# Editing a minibinder against ribosomal protein uL24

The binder covers a surface of large ribosomal subunit protein uL24 that is built mostly from strands, with exposed nonpolar side chains set among charged ones.

Target sequence: MKKLNVKKDDTVVVISGKDKGKKGKVLSAFPAEERIVVQGANMVTRHRKPRKQGETGGRIEHEGTINASNVMLVCPKCGVATRVGHAMDGDKKVRVCKKCGKNID

Starting binder, 72 residues: SPEAEARAELENRLALMQDLAEEVKDPELRRKIEEMIRRMEEVRGKSWLAIAAWIDRNNNAYHALVLAAEAQ

Predicted complex (target, then binder):
């Protein structure tokens, strides 16, 4: 079972590709595909055909997916882009910031 | 404003789902998209807080439908 180091509601920064440097909230995560949806990243535009004679078509925009390896977590505690470590909190595995050491779950 | 953003996002998602329902060839995928449309139409008349919460709760289902439709 694949697990991602980032999950829904994390703030991430894109570190490679056309959206490098963008920060946004993870809207959706698909661990099996190693893909995520980041608000404002990989914007895809569709052109909507006119539905009636004489009607102008429109534009629809949505986020596509990006590879989870193309982002780094922005730690909610220290605000720095960081790699994610893990520690045990009782029986529960939690994520920790490798920059500041704090629990980020 | 947070209200305007929530309502605009719902309308944008609804428009995309309507467009995809017309394009997809797989009848089972189309049925799922049409169900999502019905749910969006039901929440549309509610408070902006209910809309925002619904969008957040349904992000994965929504994006999964978009990915499936684009993959065909």
């Amino acid at each position: 079972m694949k697990k991602l180091n980032v999950k829904k509601d994390d703030t991430v920064v894109v570190i490679s590709g056309k959206d490098k440097g963008k920060k946004g909230k993870v809207l959706s995560a698909f661990p099996a595909e190693e893909r995520i949806v980041v608000q404002g990243a990989n914007m895809v535009t569709r052109h909507r055909k006119p539905r009636k004679q004489g009607e102008t078509g429109g534009r629809i925009e949505h986020e596509g997916t990006i590879n989870a390896s193309n982002v780094m977590l922005v730690c909610p505690k220290c605000g720095v882009a960081t790699r994610v470590g893990h520690a045990m909190d009782g029986d529960k595995k939690v994520r920790v910031c490798k920059k500041c050491g704090k629990n980020i779950d | 404003s947070p209200e305007a953003e929530a309502r605009a996002e719902l309308e944008n998602r609804l428009a995309l789902m309507q467009d995809l329902a017309e394009e997809v060839k797989d009848p089972e995928l189309r049925r799922k998209i049409e169900e999502m449309i019905r749910r969006m139409e039901e929440v549309r008349g509610k408070s902006w807080l209910a809309i925002a919460a619904w969008i957040d709760r349904n992000n994965n289902a929504y994006h999964a439908l978009v990915l499936a439709a684009e993959a065909q």

Binder helix 1 lies along the target's R46, R48, I60 and H62, with R51 on a nearby loop. Binder helix 3 runs from the target's K8 across L27, S28, A29, F30 and V37 to T65 and H62.

All structures and outcomes here are computed, and none comes from an experiment. Each variant is compared with the parent sequence, the best design up to that point. Edited positions always belong to the binder.

## E to R at position 23 and E to T at position 70

Together, these edits leave the modelled interface essentially unchanged, and the parent sequence stays. Position 23, in helix 1, trades a salt bridge with the target's R46 for a like charge beside it. Position 70, in helix 3, loses its hydrogen bond to the target's H62 and only grazes R46. Neither original contact appears essential.

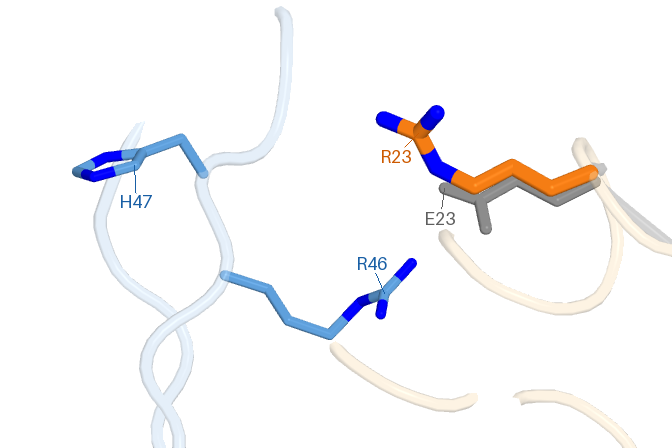
E to R at position 23 near target R46 and H47, with the old side chain gray, the new one orange and target residues blue. Each close-up shows one of several predicted models, with close polar atoms joined by dashes; the text counts only contacts that most of the models share.

## L to I at position 16 and A to L at position 64

The pair is computed to be strongly unfavorable and is dropped. In the parent sequence, binder L16 rests against the target's R46, I60 and H62, and binder A64 against its F30. The variant cannot be placed reliably on the target. Altered branching at 16 or extra bulk at 64 could spoil the fit, but the two cannot be separated.

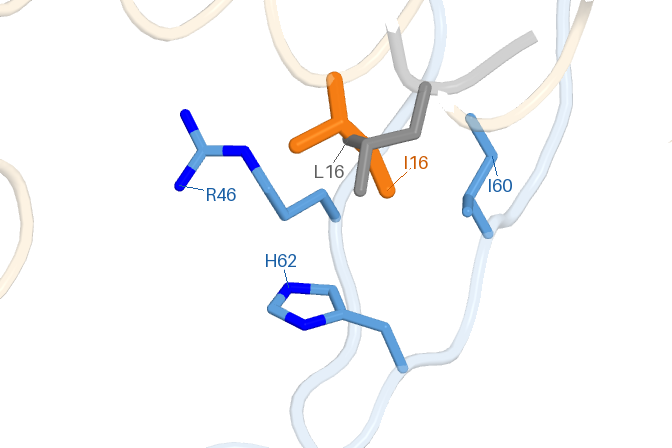
L to I at position 16, with target R46, I60 and H62.

## L to K at position 16

With this edit the modelled interface deteriorates sharply, and no dependable binding arrangement emerges. Lysine probably puts a positive charge near the target's R46 while giving up leucine's nonpolar fit against I60 and H62. Leucine stays.

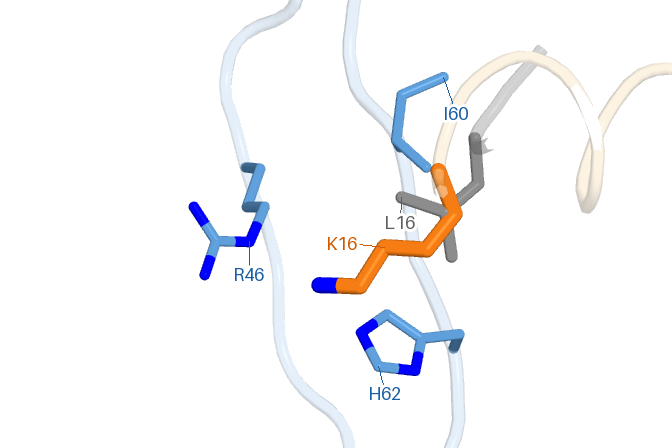
L to K at position 16, with target R46, I60 and H62.

## N to R at position 60

This edit is computed to be strongly favorable, and the variant becomes the parent sequence. Both residues, in helix 3, hydrogen-bond through their backbone to the target's S28 and also bond to the backbone of its A29. Arginine gives up asparagine's other contacts with S28 and lies against the target's F30. The likely gain is a longer side chain that covers the aromatic ring while keeping the A29 bond.

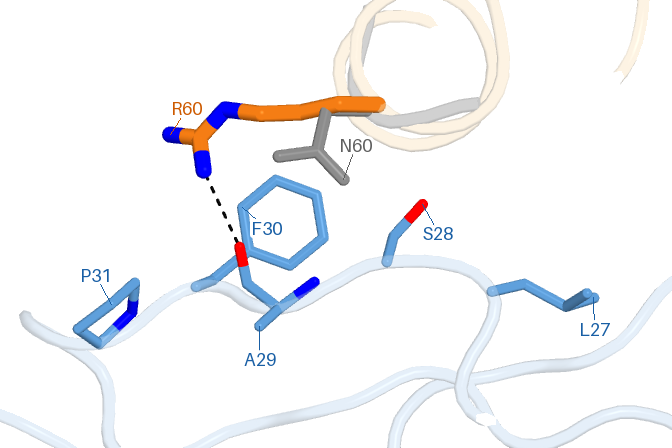
N to R at position 60, with target S28, A29 and F30.

## N to D at position 12 and H to N at position 63

The modelled interface deteriorates severely under these edits, leaving no trustworthy placement, and neither is kept. Binder N12 normally hydrogen-bonds to the backbone of the target's E61, and aspartate lacks its amide donor. Binder H63 contacts the target's L27, S28, F30 and V37 and hydrogen-bonds to S28, a site that asparagine may be too small to fill. Either edit could be responsible.

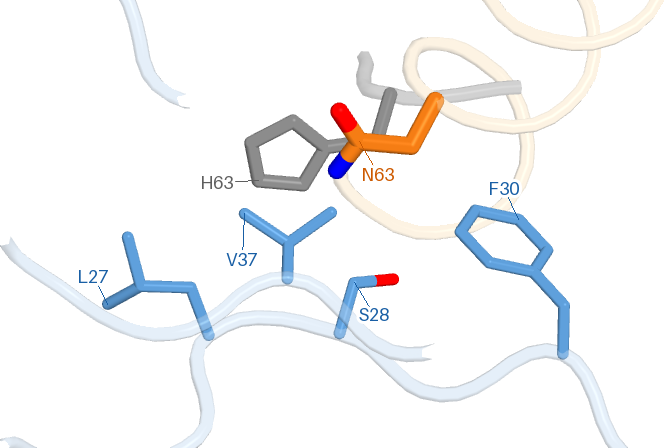
H to N at position 63, with target L27, S28, F30 and V37.

## R to V at position 60

Valine here is computed to be unfavorable, so arginine remains. The backbone bond to the target's S28 survives, and valine touches S28 and F30, but its side chain cannot hydrogen-bond to the A29 backbone. A new salt bridge from binder D19 to target R48 does not compensate. Covering F30 seems insufficient without the polar contact.

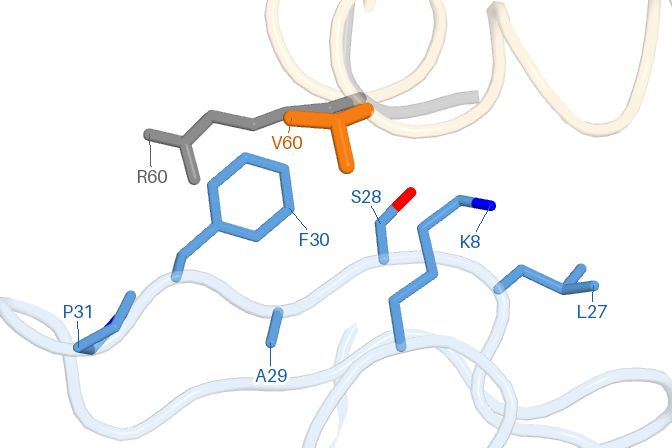
R to V at position 60, with target S28, A29 and F30.

## E to P at position 70

The modelled interface deteriorates with this edit, which is discarded. The hydrogen bond to the target's H62 disappears, and proline makes no lasting contact. Threonine also lost that bond, in a paired variant with no net cost, so proline's disturbance of the end of helix 3 is the likelier cause.

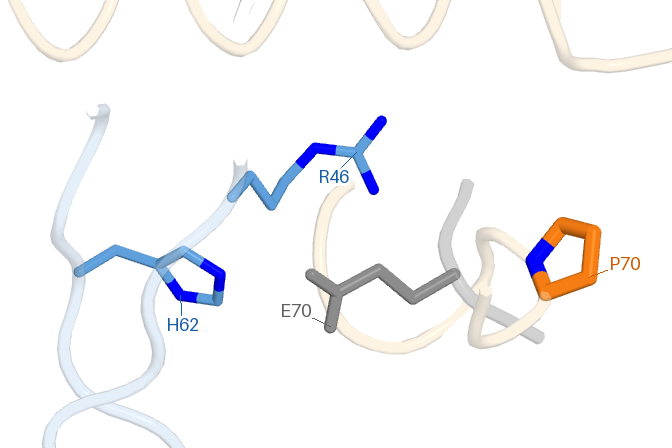
E to P at position 70, with target R46 and H62.

## D to S at position 56 and R to P at position 60

This combination is computed to be unfavorable and is not adopted. Serine still hydrogen-bonds to the target's K8 and removes a like charge near its D9, but gives up the K8 salt bridge. Proline touches K8 in place of arginine's contacts with the target's S28, A29 and F30, and may distort helix 3. Each edit's share is unknown.

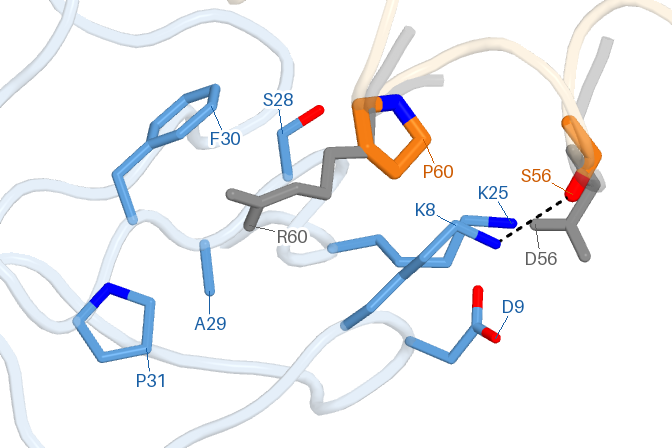
D to S at position 56 and R to P at position 60, with target K8, D9, S28, A29 and F30.

## L to M at position 67

The modelled interface improves, and methionine enters the parent sequence. Both side chains reach from helix 3 to the target's F30 and T65, so the contacts alone do not explain the gain. Flexible, unbranched methionine may settle more closely against them.

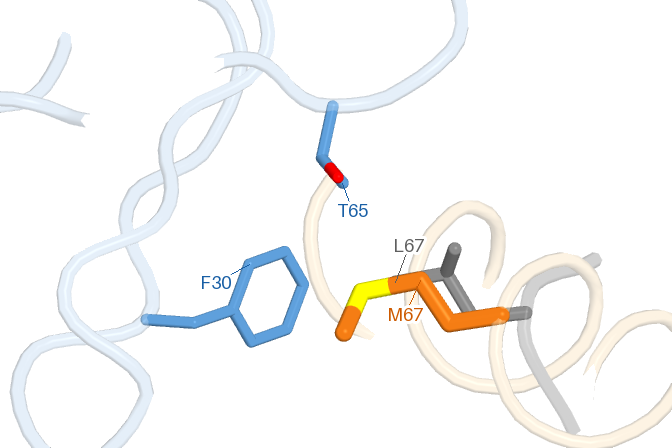
L to M at position 67, with target F30 and T65.

## D to Q at position 19 and V to I at position 66

These edits are computed to be favorable, and both are carried forward. Binder D19, which in the current parent sequence forms a salt bridge with the target's R51, becomes a glutamine that hydrogen-bonds to R46 and the H47 backbone. In helix 3, isoleucine sits against the target's H62, which valine only brushes, while binder E70 loses its bond to H62. Either new fit might account for the gain.

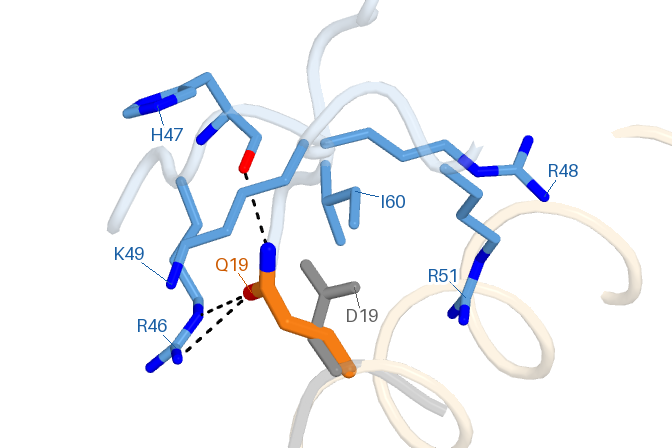
D to Q at position 19, with target R46, H47 and R51.

## R to Q at position 60

This edit is computed to be roughly neutral, and arginine is retained. Glutamine preserves the bonds to the target's S28 and A29 and the contact with F30, and also leans on S28. Elsewhere, binder D56 pairs with target K25, and binder M67 reaches target E33. Position 60 apparently needs reach and a hydrogen-bond donor more than a positive charge.

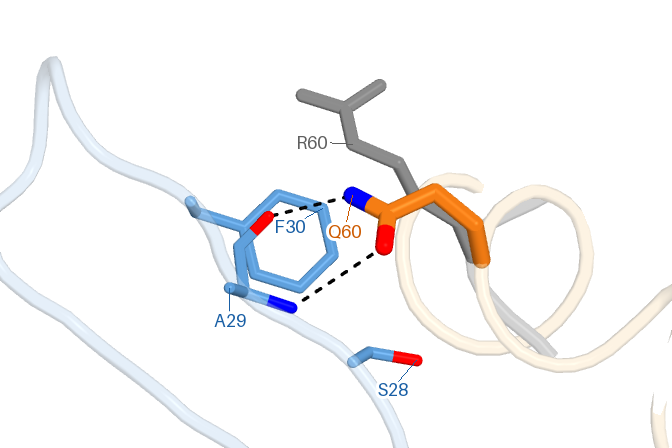
R to Q at position 60, with target S28, A29 and F30.

## I to E at position 66

The modelled interface deteriorates greatly, so isoleucine stays. Glutamate still lies against the target's H62, but binder Q19 loses its bond to target R46. Partly burying a carboxylate where a nonpolar side chain sat plausibly costs more than the contact returns.

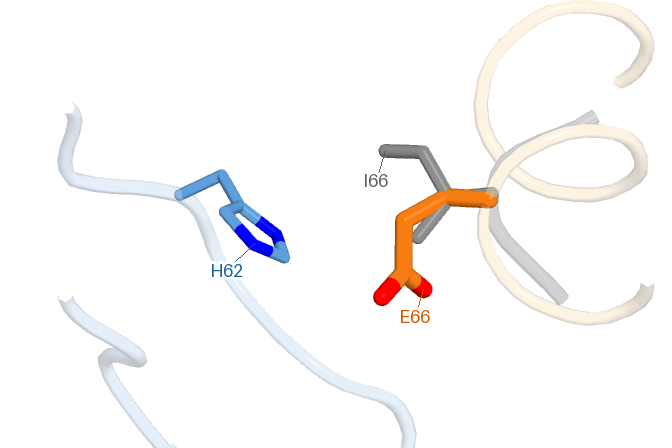
I to E at position 66, with target H62.

## E to T at position 23

The modelled interface holds about level, and the parent sequence stands. Threonine has no persistent target contact, so the salt bridge to the target's R46 goes, as does binder Q19's bond to R46. Both seem dispensable, which cautions against blaming other outcomes on that Q19 bond alone.

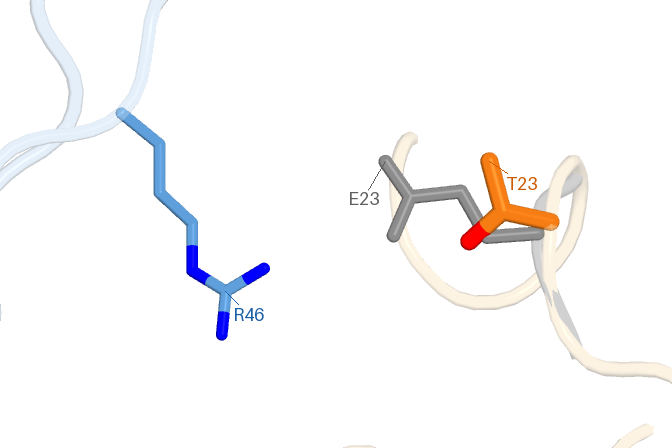
E to T at position 23, with target R46.

## A to L at position 15 and H to N at position 63

Combined, the edits are computed to be highly unfavorable and are set aside. Leucine meets the target's R48 and I60 as alanine does, though it may crowd them. Asparagine keeps the bond to the target's S28 and touches F30 and V37, but no longer fits against L27 or S28. Binder Q19's bond to target R46 also goes. Suspicion again falls on position 63, without isolating it.

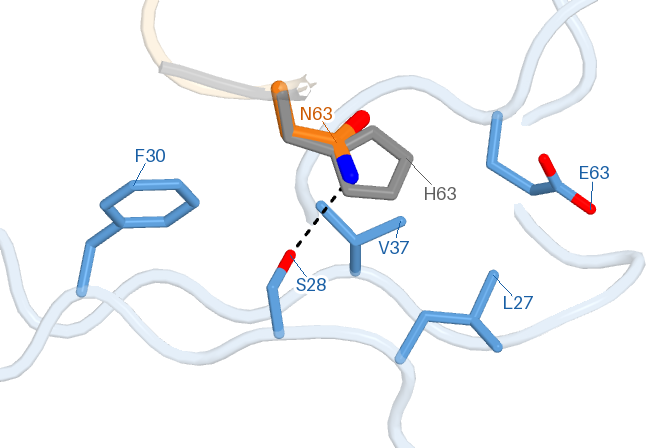
H to N at position 63, with target L27, S28, F30 and V37.

## M to E at position 67

This edit is computed to be unfavorable, and methionine is kept. Glutamate touches the target's T65 but leaves F30, and binder E70's restored bond to target H62 does not make up for it. The aromatic ring seems to prefer a nonpolar neighbor here.

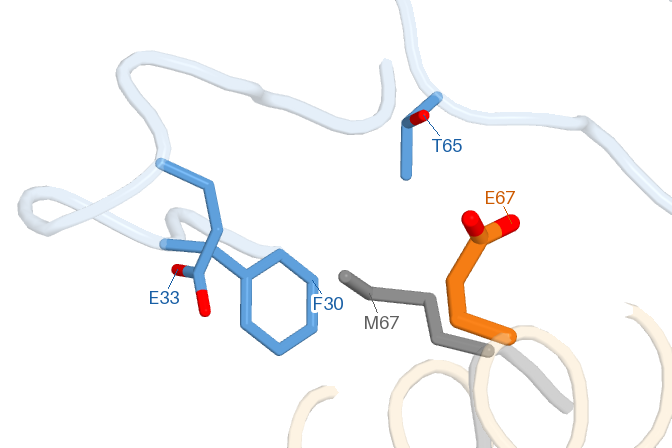
M to E at position 67, with target F30, E33 and T65.

## L to Y at position 16

The modelled interface deteriorates markedly, and the edit is dropped. Leucine in the current parent sequence contacts the target's I60 and H62, and tyrosine adds R46. Binder Q19 loses its bond to R46, while binder M67 gains contact with target E33. Touching more residues need not mean fitting better, and the larger, more polar ring probably suits this site poorly.

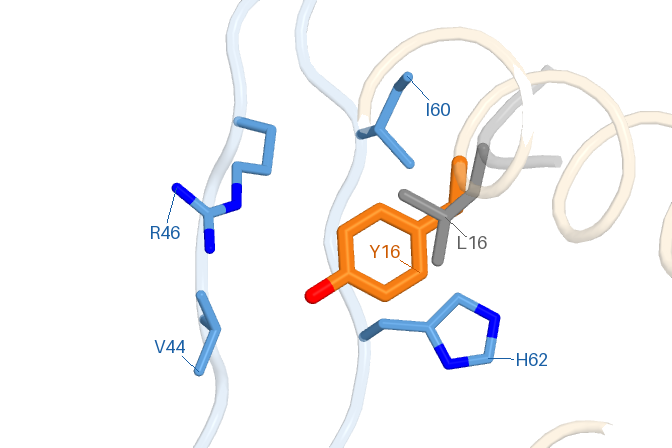
L to Y at position 16, with target R46, I60 and H62.

## N to I at position 12

Isoleucine is computed to be unfavorable, so asparagine remains. The new side chain cannot hydrogen-bond to the target's E61 backbone and finds no stable partner. Contacts shift on both helices: binder L20 meets target R46, for example, while binder D56 loses its backbone bond to target K8. Asparagine may help hold the binder in register.

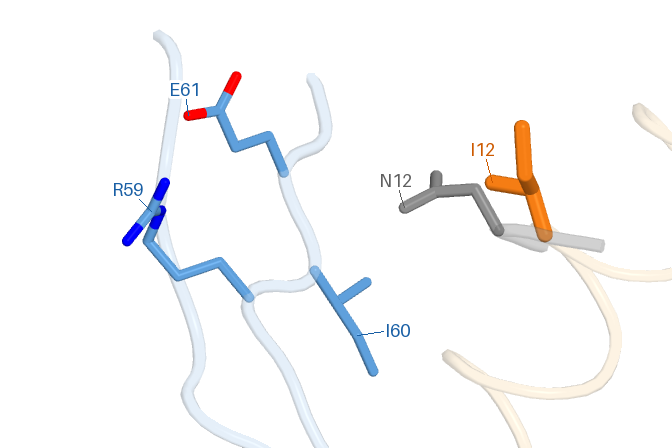
N to I at position 12, with target R59, I60 and E61.

## D to P at position 56 and H to R at position 63

Under this pair the modelled interface deteriorates steeply, and neither edit is kept. Proline scarcely reaches the target's K8, losing the salt bridge and backbone bond. Arginine gains a salt bridge with the target's E63 and still touches S28, F30 and V37, but loses L27 and the S28 hydrogen bond. Binder Q19 also loses its bonds to the target. Helix distortion and a poorer fit at 63 are both plausible causes.

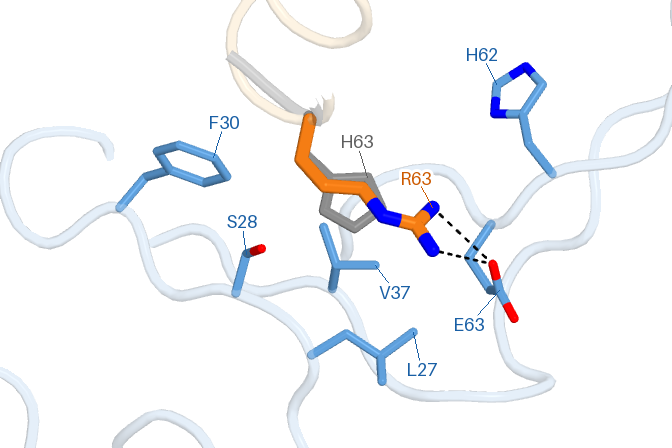
H to R at position 63, with target L27, S28, F30, V37 and E63.

## Q to D at position 19 and E to Q at position 22

The pair is computed to be about neutral, leaving the parent sequence in place. Aspartate only skims the target's R46, R48 and I60, without glutamine's hydrogen bonds, and position 22 loses its salt bridge with the target's R51. This tolerance hints that isoleucine at 66 drove the earlier paired gain, although the edit at 22 clouds the comparison.

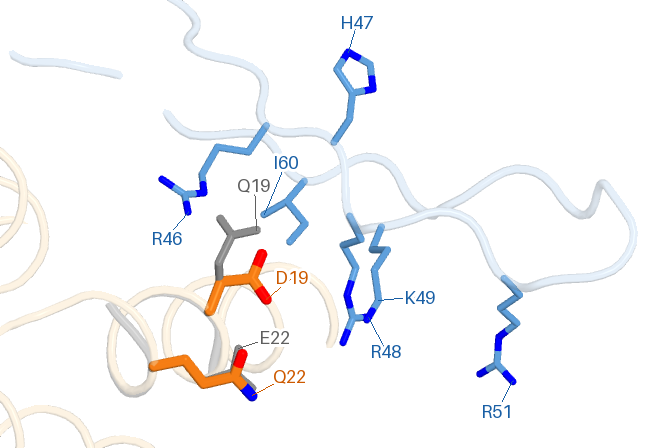
Q to D at position 19 and E to Q at position 22, with target R46, H47, R48 and R51.

## The final design

The best design carries D to Q at position 19, N to R at position 60, V to I at position 66 and L to M at position 67. Its modelled interface is confidently predicted and much improved over the start.

Final sequence: SPEAEARAELENRLALMQQLAEEVKDPELRRKIEEMIRRMEEVRGKSWLAIAAWIDRNNRAYHALIMAAEAQ

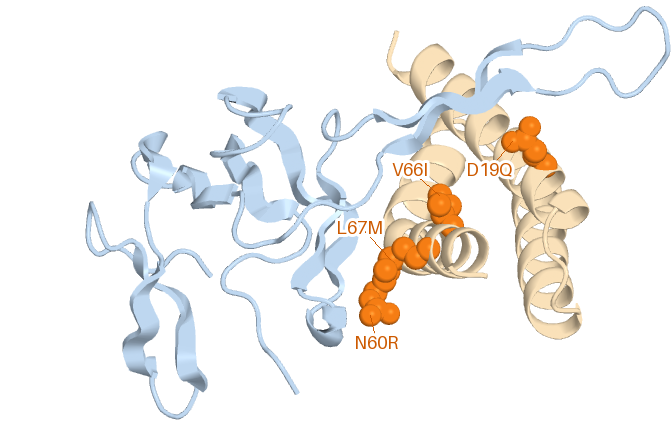
The final complex, with the target pale blue, the binder pale orange and side chains that differ from the start as orange spheres.

## What this target wants from a binder

On helix 3, the predictions favor a long hydrogen-bond donor at position 60, arginine or glutamine, that covers the target's F30 and reaches its A29 backbone. They favor nonpolar side chains at 66 and 67, with isoleucine against the target's H62 and methionine against F30 and T65. Histidine at 63 looks worth keeping for the target's L27, S28, F30 and V37, though it is only ever replaced alongside another edit.

On helix 1, they favor leucine at 16 against the target's I60 and H62, and asparagine at 12 for the E61 backbone. The polar contacts from 19, 22 and 23 appear more negotiable.

The predictions argue against lysine or tyrosine at 16, glutamate at 66 or 67, and proline in helix 3. Enlarging the alanines at 15 and 64 is also suspect, on the evidence of paired edits only.